# Edits to a nanobody against a pyridoxamine 5'-phosphate oxidase domain protein

The target was a pyridoxamine 5'-phosphate oxidase N-terminal domain-containing protein from Bacillales.

Target sequence: MTDKQALEKKIIAVLEDNPYCSFGTVEGNQPKVRYMALFHDGLQLHLATSRKTHKVEELQSNPHVFLLAGYDGKWGREVLSIEGTAAVTSDDSLREKVWSKELKRWFSGPDDPDYVILDITPQRIELTSPDMDVQVWER

Starting nanobody, numbered sequentially along the chain: QVQLQESGGGLVQAGGSLRLSCAASGSISILATITWYRQAPGKQREWVATMAPYGILFYASSVEGRFTLSRDNAKNTVYLQMNSLKPEDTAVYYCNLDFMVPDYWGQGTQVTVSS

Structure prediction before any mutation:
């Protein structure tokens, strides 16, 4: 196993333990952030949202994103800082994979025309350990 | 699920003050992001101020020092205190709440600043 593959496995383990993130987008030259539920398939990241939200409009203009996962207001945990790009998709396979009954609050089902996935491809991930050491993964 | 209602707009002379309210139909999580935007006729919507998760505050340079965000959790309301108002602050002001899956918008409140 390469050092990169070992780091990927460690990052995936942190993602499995941390089902939420701060999700950063850009509108013009203004950064925006909101808290969101975080899903993943390996290192590919997925967020559920509505096509009608302002964040989808932001991403159609600028696909560059930043995610912070693992931070809970205290030191002592592994933290992921993720730079990447997002595509807005209605792909049936992704919508089914991410779907859960909790999404019934906002959508009629996984085929709801407003239900979309933000499909996020990381380009750079920093894993910050509890002792503040940083390991860097790059695509 | 969440409904937002802006209020507190009106007509005011330059140099005056207004306090806008963004009232939510339920509790506003400390992790929610609340943003005020404004839009004048014929112009693009402009970012004004944001209350980011944990209540961290950001302001557009055009309003910094004059506008102040605050919240009252008992009333499920975020406020935009607008002091030293200028004619260029004239716009419809909208609040946006973004948390978890969708976002929510109010219908807006008109602010008119006369010279």
């Amino acid at each position: 196993m390469t050092d990169k593959q070992a780091l990927e496995k460690k990052i995936i383990a942190v993602l499995e333990d941390n089902p939420y993130c701060s999700f950063g987008t850009v509108e013009g030259n203004q950064p925006k952030v909101r808290y969101m539920a975080l899903f993943h398939d390996g290192l590919q990241l997925h967020l559920a949202t509505s096509r009608k939200t302002h964040k989808v409009e932001e991403l159609q203009s600028n696909p560059h994103v930043f995610l912070l996962a693992g931070y809970d207001g205290k030191w002592g945990r592994e933290v992921l800082s993720i730079e990447g790009t997002a595509a807005v998709t209605s792909d049936d396979s992704l919508r089914e994979k991410v779907w859960s009954k909790e999404l019934k609050r906002w959508f009629s089902g996984p085929d709801d025309p407003d239900y979309v996935i933000l499909d996020i491809t990381p380009q750079r991930i920093e894993l910050t350990s509890p002792d503040m050491d940083v390991q860097v993964w790059e695509r | 699920q969440v409904q937002l209602q802006e209020s507190g707009g009106g007509l005011v002379q330059a140099g005056g003050s207004l306090r806008l309210s963004c009232a939510a139909s339920g509790s506003i999580s400390i992790l929610a992001t609340i943003t005020w935007y404004r839009q004048a006729p014929g112009k693009q919507r402009e970012w004004v101020a944001t209350m980011a998760p944990y209540g961290i505050l950001f302001y557009a340079s055009s309003v910094e020092g004059r506008f102040t965000l605050s919240r009252d959790n008992a009333k499920n309301t975020v406020y935009l205190q607008m002091n030293s108002l200028k004619p260029e602050d004239t716009a419809v002001y909208y609040c946006n709440l973004d948390f978890m899956v969708p976002d929510y918008w109010g219908q807006g409140t008109q602010v008119t600043v006369s010279s």

All structures and binding effects below were computed, and experiments might show otherwise.

## 1. M100I/V101L

M100I/V101L, in CDR3, greatly weakened predicted binding. In the starting design, Met100 lay against target Tyr20, Tyr35, Met36 and Ala37, and Val101 against target Thr49, Trp106 and Phe107. The variant could not be placed reliably, and neither edit could be blamed individually.

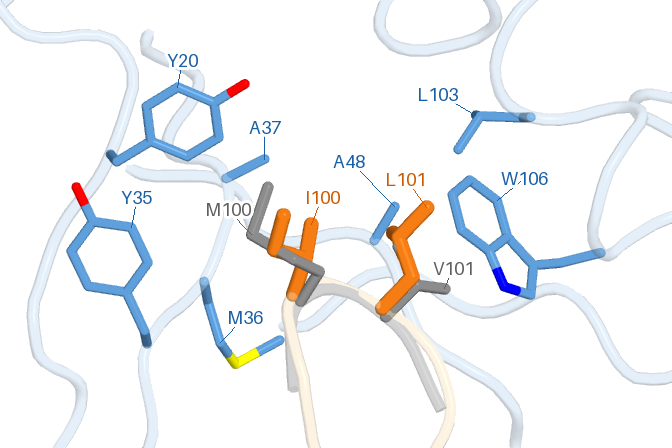
M100I/V101L near target Tyr20, Tyr35 and Trp106, with old side chains gray, new ones orange and target residues blue. The close-ups each come from a single predicted structure, whose polar contacts are dashed; the discussion ignores those that don't recur across predictions.

## 2. D98A

D98A was predicted to weaken binding sharply. Asp98, in CDR3, had formed salt bridges with target Arg34 and Lys55. Alanine cannot pair with these positive charges, which may explain why no dependable binding mode emerged.

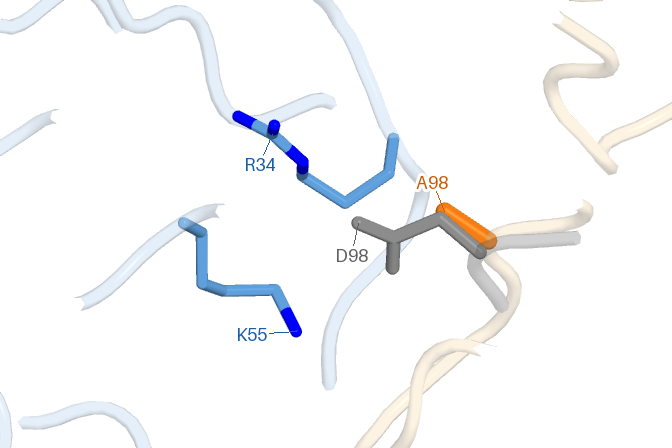
D98A beside target Arg34 and Lys55.

## 3. V101A

V101A was a predicted gain for binding and was carried forward. Alanine gave up packing against target Thr49 but kept its contacts with target Trp106 and Phe107 and its backbone hydrogen bonds. Binder Met100 and Pro102 gained backbone hydrogen bonds to target Lys55, and Met100 reached target Trp106. The smaller side chain may have let the loop settle more snugly.

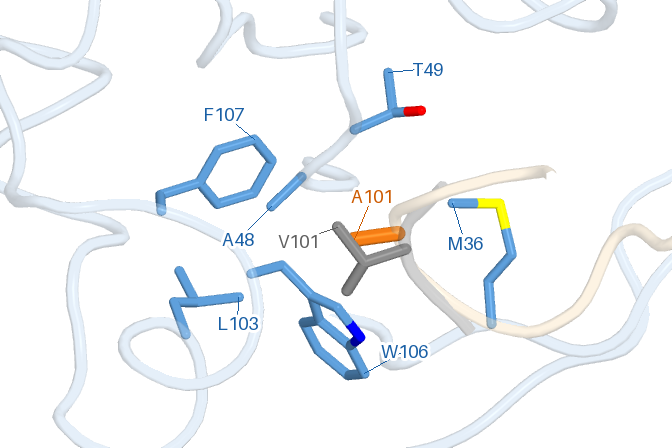
V101A among target Thr49, Trp106 and Phe107.

## 4. D103S

With D103S, modelled engagement with the target was severely impaired. Asp103, in CDR3, had rested against target Thr53 and hydrogen-bonded to the backbone of target His54. The shorter, neutral serine might not sustain that bond, although the complex was too uncertain to show this.

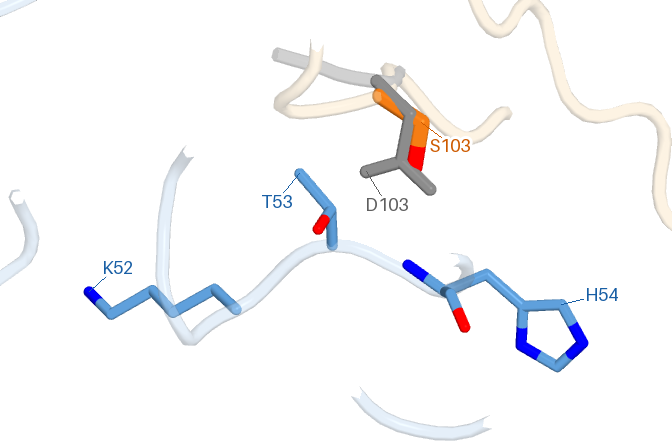
D103S overlaid on the earlier design's pose, near target Lys52, Thr53 and His54.

## 5. T50Y/P102L

The prediction for T50Y/P102L was better binding, and both edits were kept. In CDR2, Thr50 had only grazed target Lys32, whereas tyrosine lay against target Pro31 and Lys32 and hydrogen-bonded to the Pro31 backbone. In CDR3, Leu102 kept proline's contact with target Trp106 and added Phe107. The extra packing plausibly outweighed hydrogen bonds lost to target Lys55 and Arg105, but each edit's share was unresolved.

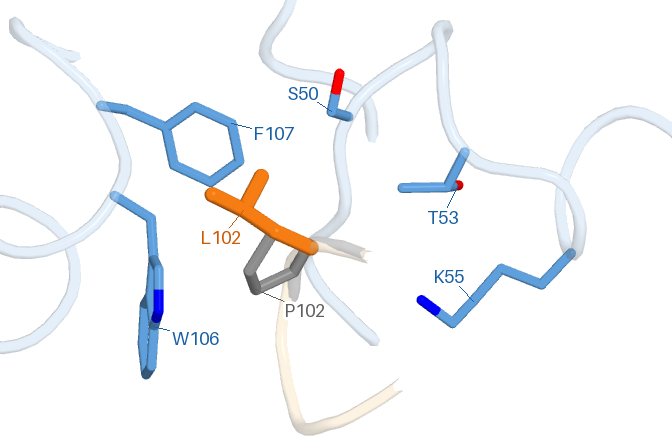
P102L near target Lys55, Trp106 and Phe107.

## 6. Y50T/A101V

For Y50T/A101V, predicted affinity fell relative to the best design so far. Binder Thr50 made no lasting contact where tyrosine had met target Pro31 and Lys32. Binder Val101 still touched target Trp106 and Phe107 but lacked alanine's backbone hydrogen bond with target Ser50. Either reversal, or both, could have contributed.

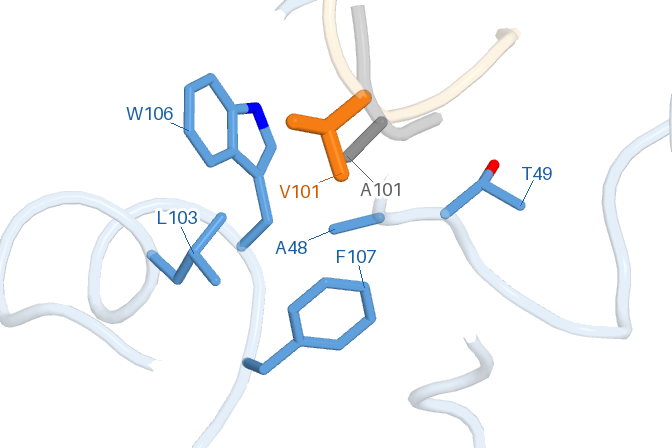
A101V among target Thr49, Trp106 and Phe107.

## 7. D98N

D98N greatly weakened modelled binding. Asparagine still lay against target Arg34 but lost the salt bridges to target Arg34 and Lys55. Since asparagine is close to aspartate in size and shape, this pointed to charge as the important property.

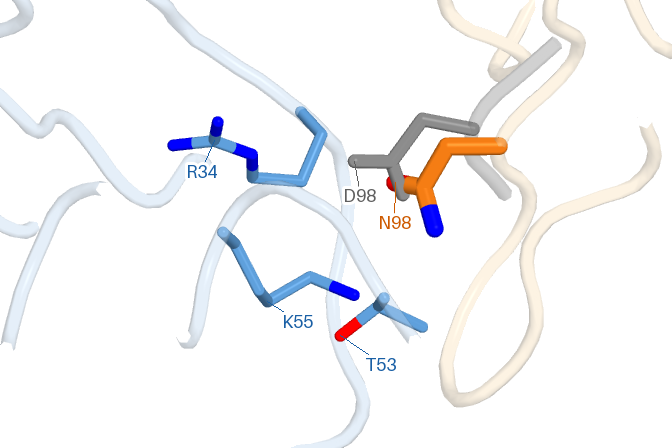
D98N beside target Arg34, Thr53 and Lys55.

## 8. D98R

D98R was predicted to weaken binding severely. No reliable complex was obtained. A long, positive side chain in place of aspartate would be expected to repel target Arg34 and Lys55.

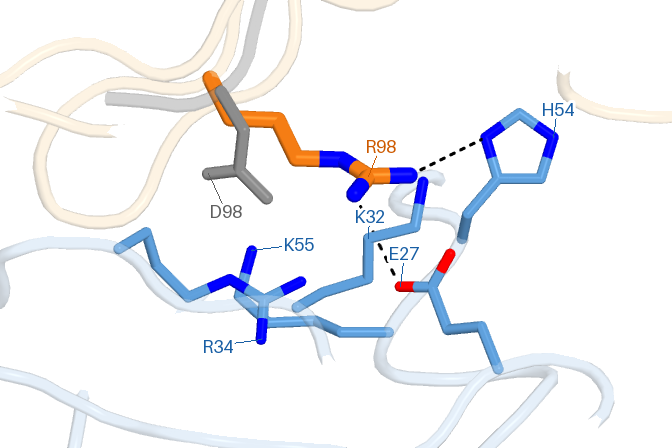
D98R near target Lys32, Arg34 and Lys55.

## 9. D103S

D103S, now in the design carrying T50Y/P102L, was a large predicted loss for binding. Serine stayed against target Thr53 but lost the hydrogen bond to the target His54 backbone. Binder Tyr37 also lost hydrogen bonds to target Lys32 and His54, suggesting that aspartate helped hold the wider interface in register.

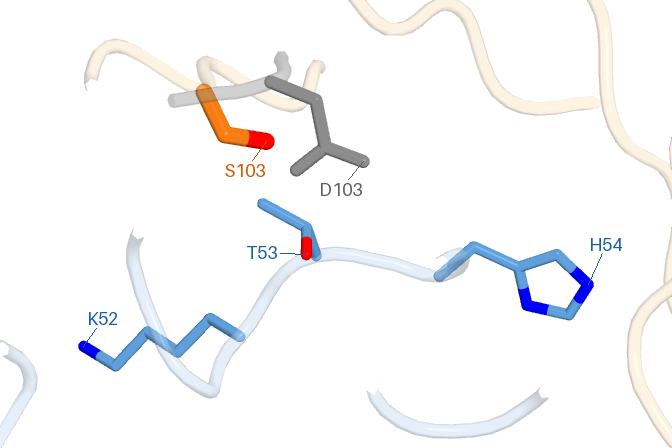
D103S beside target Lys52, Thr53 and His54.

## 10. M100I/L102S

With M100I/L102S, computed engagement was strongly impaired. Binder Ile100 kept its backbone pairing with target Tyr35 but lost contact with target Met36 and Ala37 and the hydrogen bond to target Lys55. Small, polar Ser102 no longer reached target Phe107. Reduced hydrophobic packing was a plausible cause, though the edits were not tested separately.

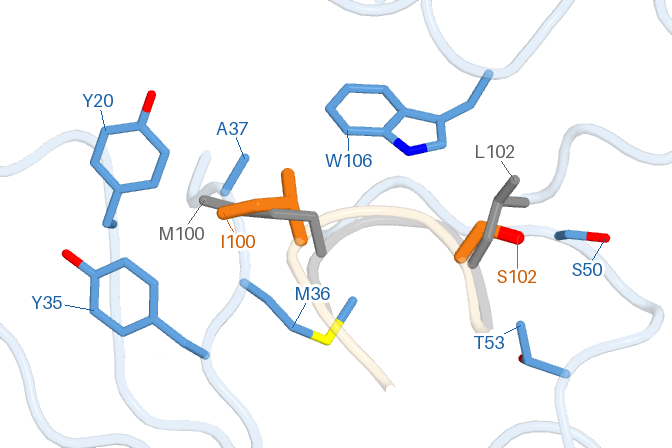
M100I/L102S near target Tyr35, Met36, Ala37 and Trp106.

## 11. F99L

The prediction for F99L was essentially no change in binding, and the edit was not kept. Both side chains at this CDR3 position merely brushed target Tyr35, so the binder's aromatic ring probably contributed little.

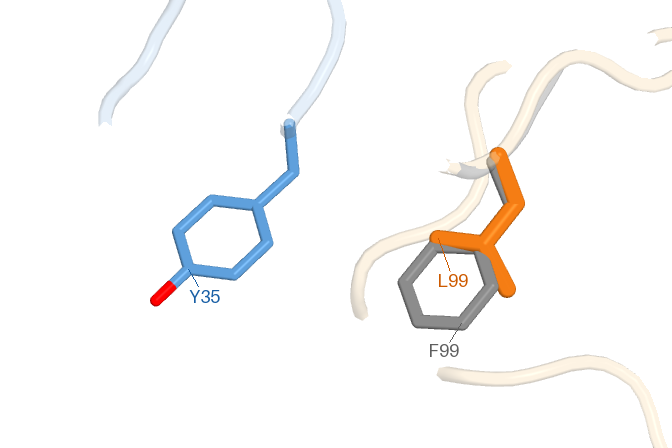
F99L beside target Tyr35.

## 12. Y50R

For Y50R, predicted affinity stayed about level with the best design so far. Arginine traded tyrosine's contacts with target Pro31 for a salt bridge to target Glu27, while lying against the similarly charged target Lys32. Gains and losses may have cancelled, and tyrosine was retained.

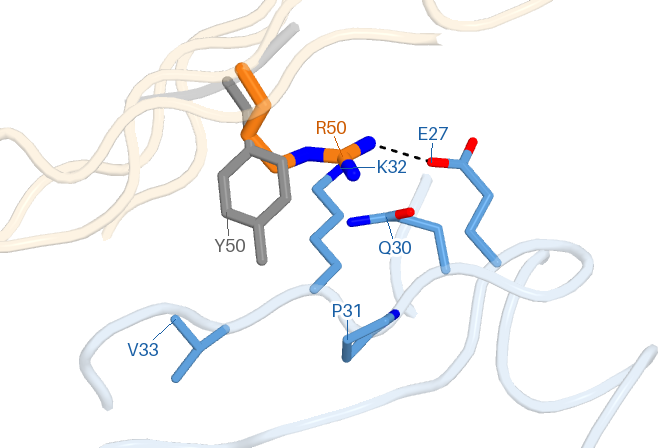
Y50R near target Glu27, Pro31 and Lys32.

## 13. M100E

M100E left predicted binding roughly unchanged and was not adopted. Glutamate lost methionine's packing against target Tyr20, Tyr35, Met36 and Ala37, but kept the contact with target Trp106 and the backbone hydrogen bonds to target Tyr35 and Lys55. A new salt bridge with target Arg105 may have compensated.

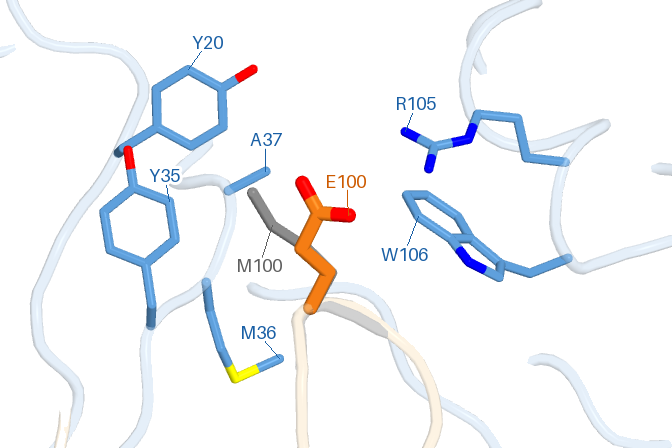
M100E among target Tyr20, Tyr35, Arg105 and Trp106.

## 14. D98Q/D103H

D98Q/D103H was predicted to weaken binding greatly. It removed both the charge that paired with target Arg34 and Lys55 and the carboxylate that bound the target His54 backbone. Either loss could have mattered, and the design had no trustworthy placement.

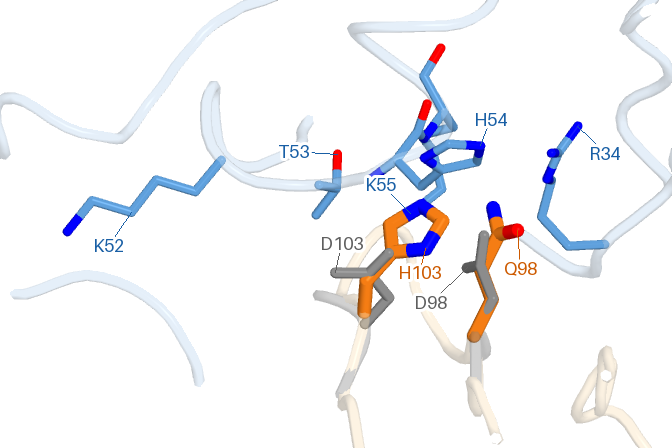
D98Q/D103H overlaid on the earlier design's pose, near target Arg34, His54 and Lys55.

## 15. T33K

T33K, in CDR1, was a predicted gain for binding and was carried forward. Threonine had touched target Arg34 and hydrogen-bonded to the target Val33 backbone. Lysine lay along target Lys32, Val33 and Arg34, while binder Tyr50 took up a bond to that backbone. The longer chain's packing may have outweighed its proximity to the positive charge of target Arg34.

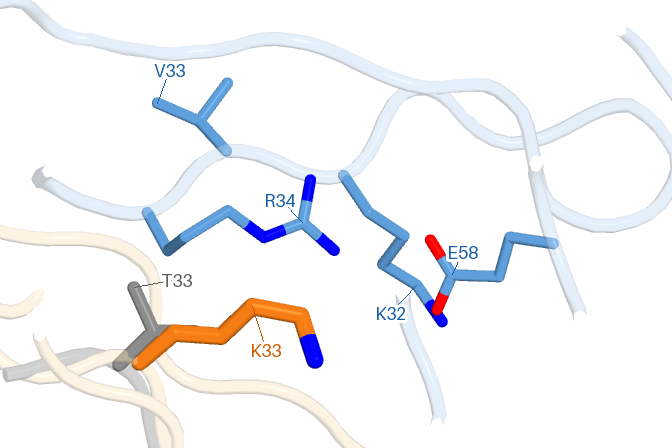
T33K beside target Lys32, Val33, Arg34 and Glu58.

## 16. D98Q

With D98Q, predicted engagement was severely impaired, and no reliable binding mode was found. Glutamine is polar but neutral, so the result again suggested a need for negative charge opposite target Arg34 and Lys55.

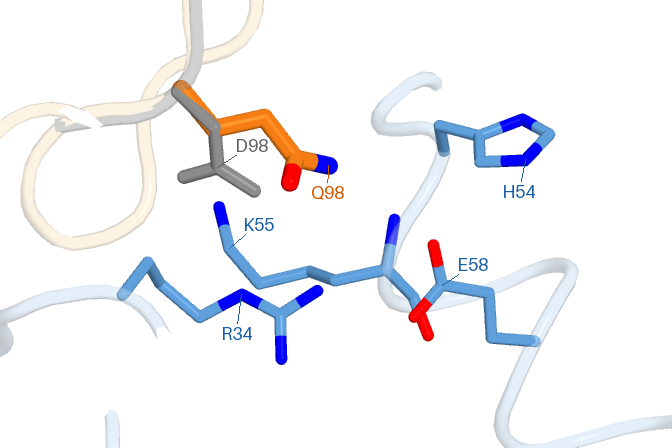
D98Q overlaid on the earlier design's pose, near target Arg34 and Lys55.

## 17. Y50R/D98A

The prediction for Y50R/D98A was much worse binding. The complex was too uncertain to assign contacts. In earlier designs Y50R alone had been tolerated and D98A alone had not, so losing the salt bridges of binder Asp98 was the likelier cause.

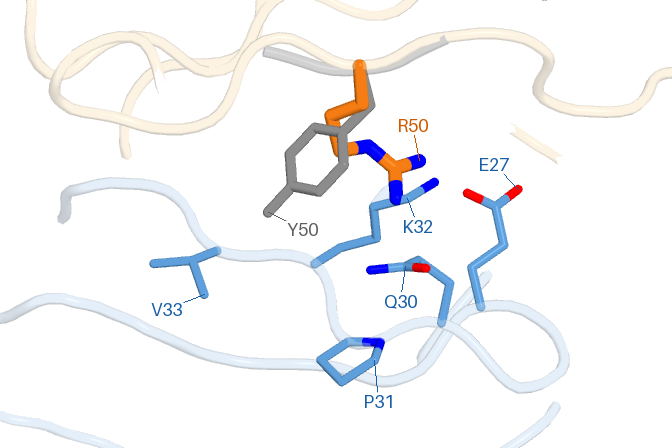
Y50R overlaid on the earlier design's pose, near target Glu27, Lys32 and Val33.

## 18. K33E

For K33E, predicted affinity fell far below that of the best design so far. Glutamate gained a salt bridge with target Arg34 and a hydrogen bond to the target Val33 backbone. However, it lost packing against target Lys32 and Val33 and sat near negatively charged target Glu58. These costs may have dominated, although the contacts did not fully explain so large a drop.

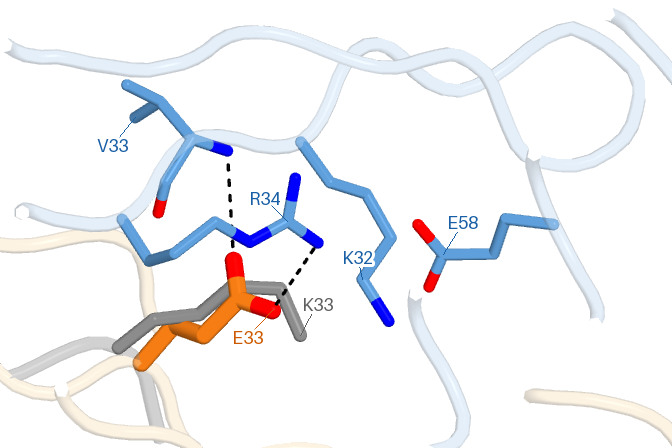
K33E beside target Lys32, Val33, Arg34 and Glu58.

## Final design

The best design overall carried T33K/T50Y/V101A/P102L and was predicted to bind far better than the starting nanobody.

Final sequence: QVQLQESGGGLVQAGGSLRLSCAASGSISILAKITWYRQAPGKQREWVAYMAPYGILFYASSVEGRFTLSRDNAKNTVYLQMNSLKPEDTAVYYCNLDFMALDYWGQGTQVTVSS

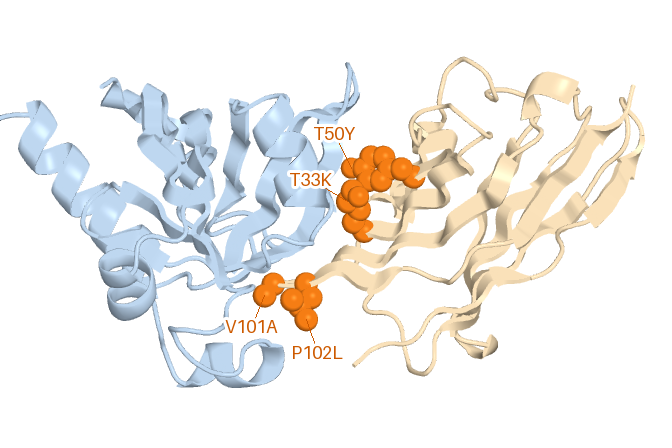
The final complex, with the target pale blue, the binder pale orange and side chains that differ from the start as orange spheres.

## What the target wants from a binder

The predictions most consistently favored keeping two CDR3 aspartates: Asp98 opposite target Arg34 and Lys55, and Asp103 at the target His54 backbone. Every design that replaced either fared much worse, even with the close analogue asparagine at 98.

Between them, the favored loop hydrogen-bonded to the target through its backbone and presented a small alanine at 101 and a hydrophobic leucine at 102 to target Trp106 and Phe107. Leucine's benefit was seen only together with T50Y. Binder position 100 accepted methionine or glutamate, and position 99 phenylalanine or leucine.

Along the target strand from Pro31 to Arg34, the predictions favored long side chains able to pack: lysine at binder position 33, and tyrosine at 50, where arginine did about as well. They argued against glutamate at 33, despite its salt bridge, and against the pairs M100I/V101L and M100I/L102S.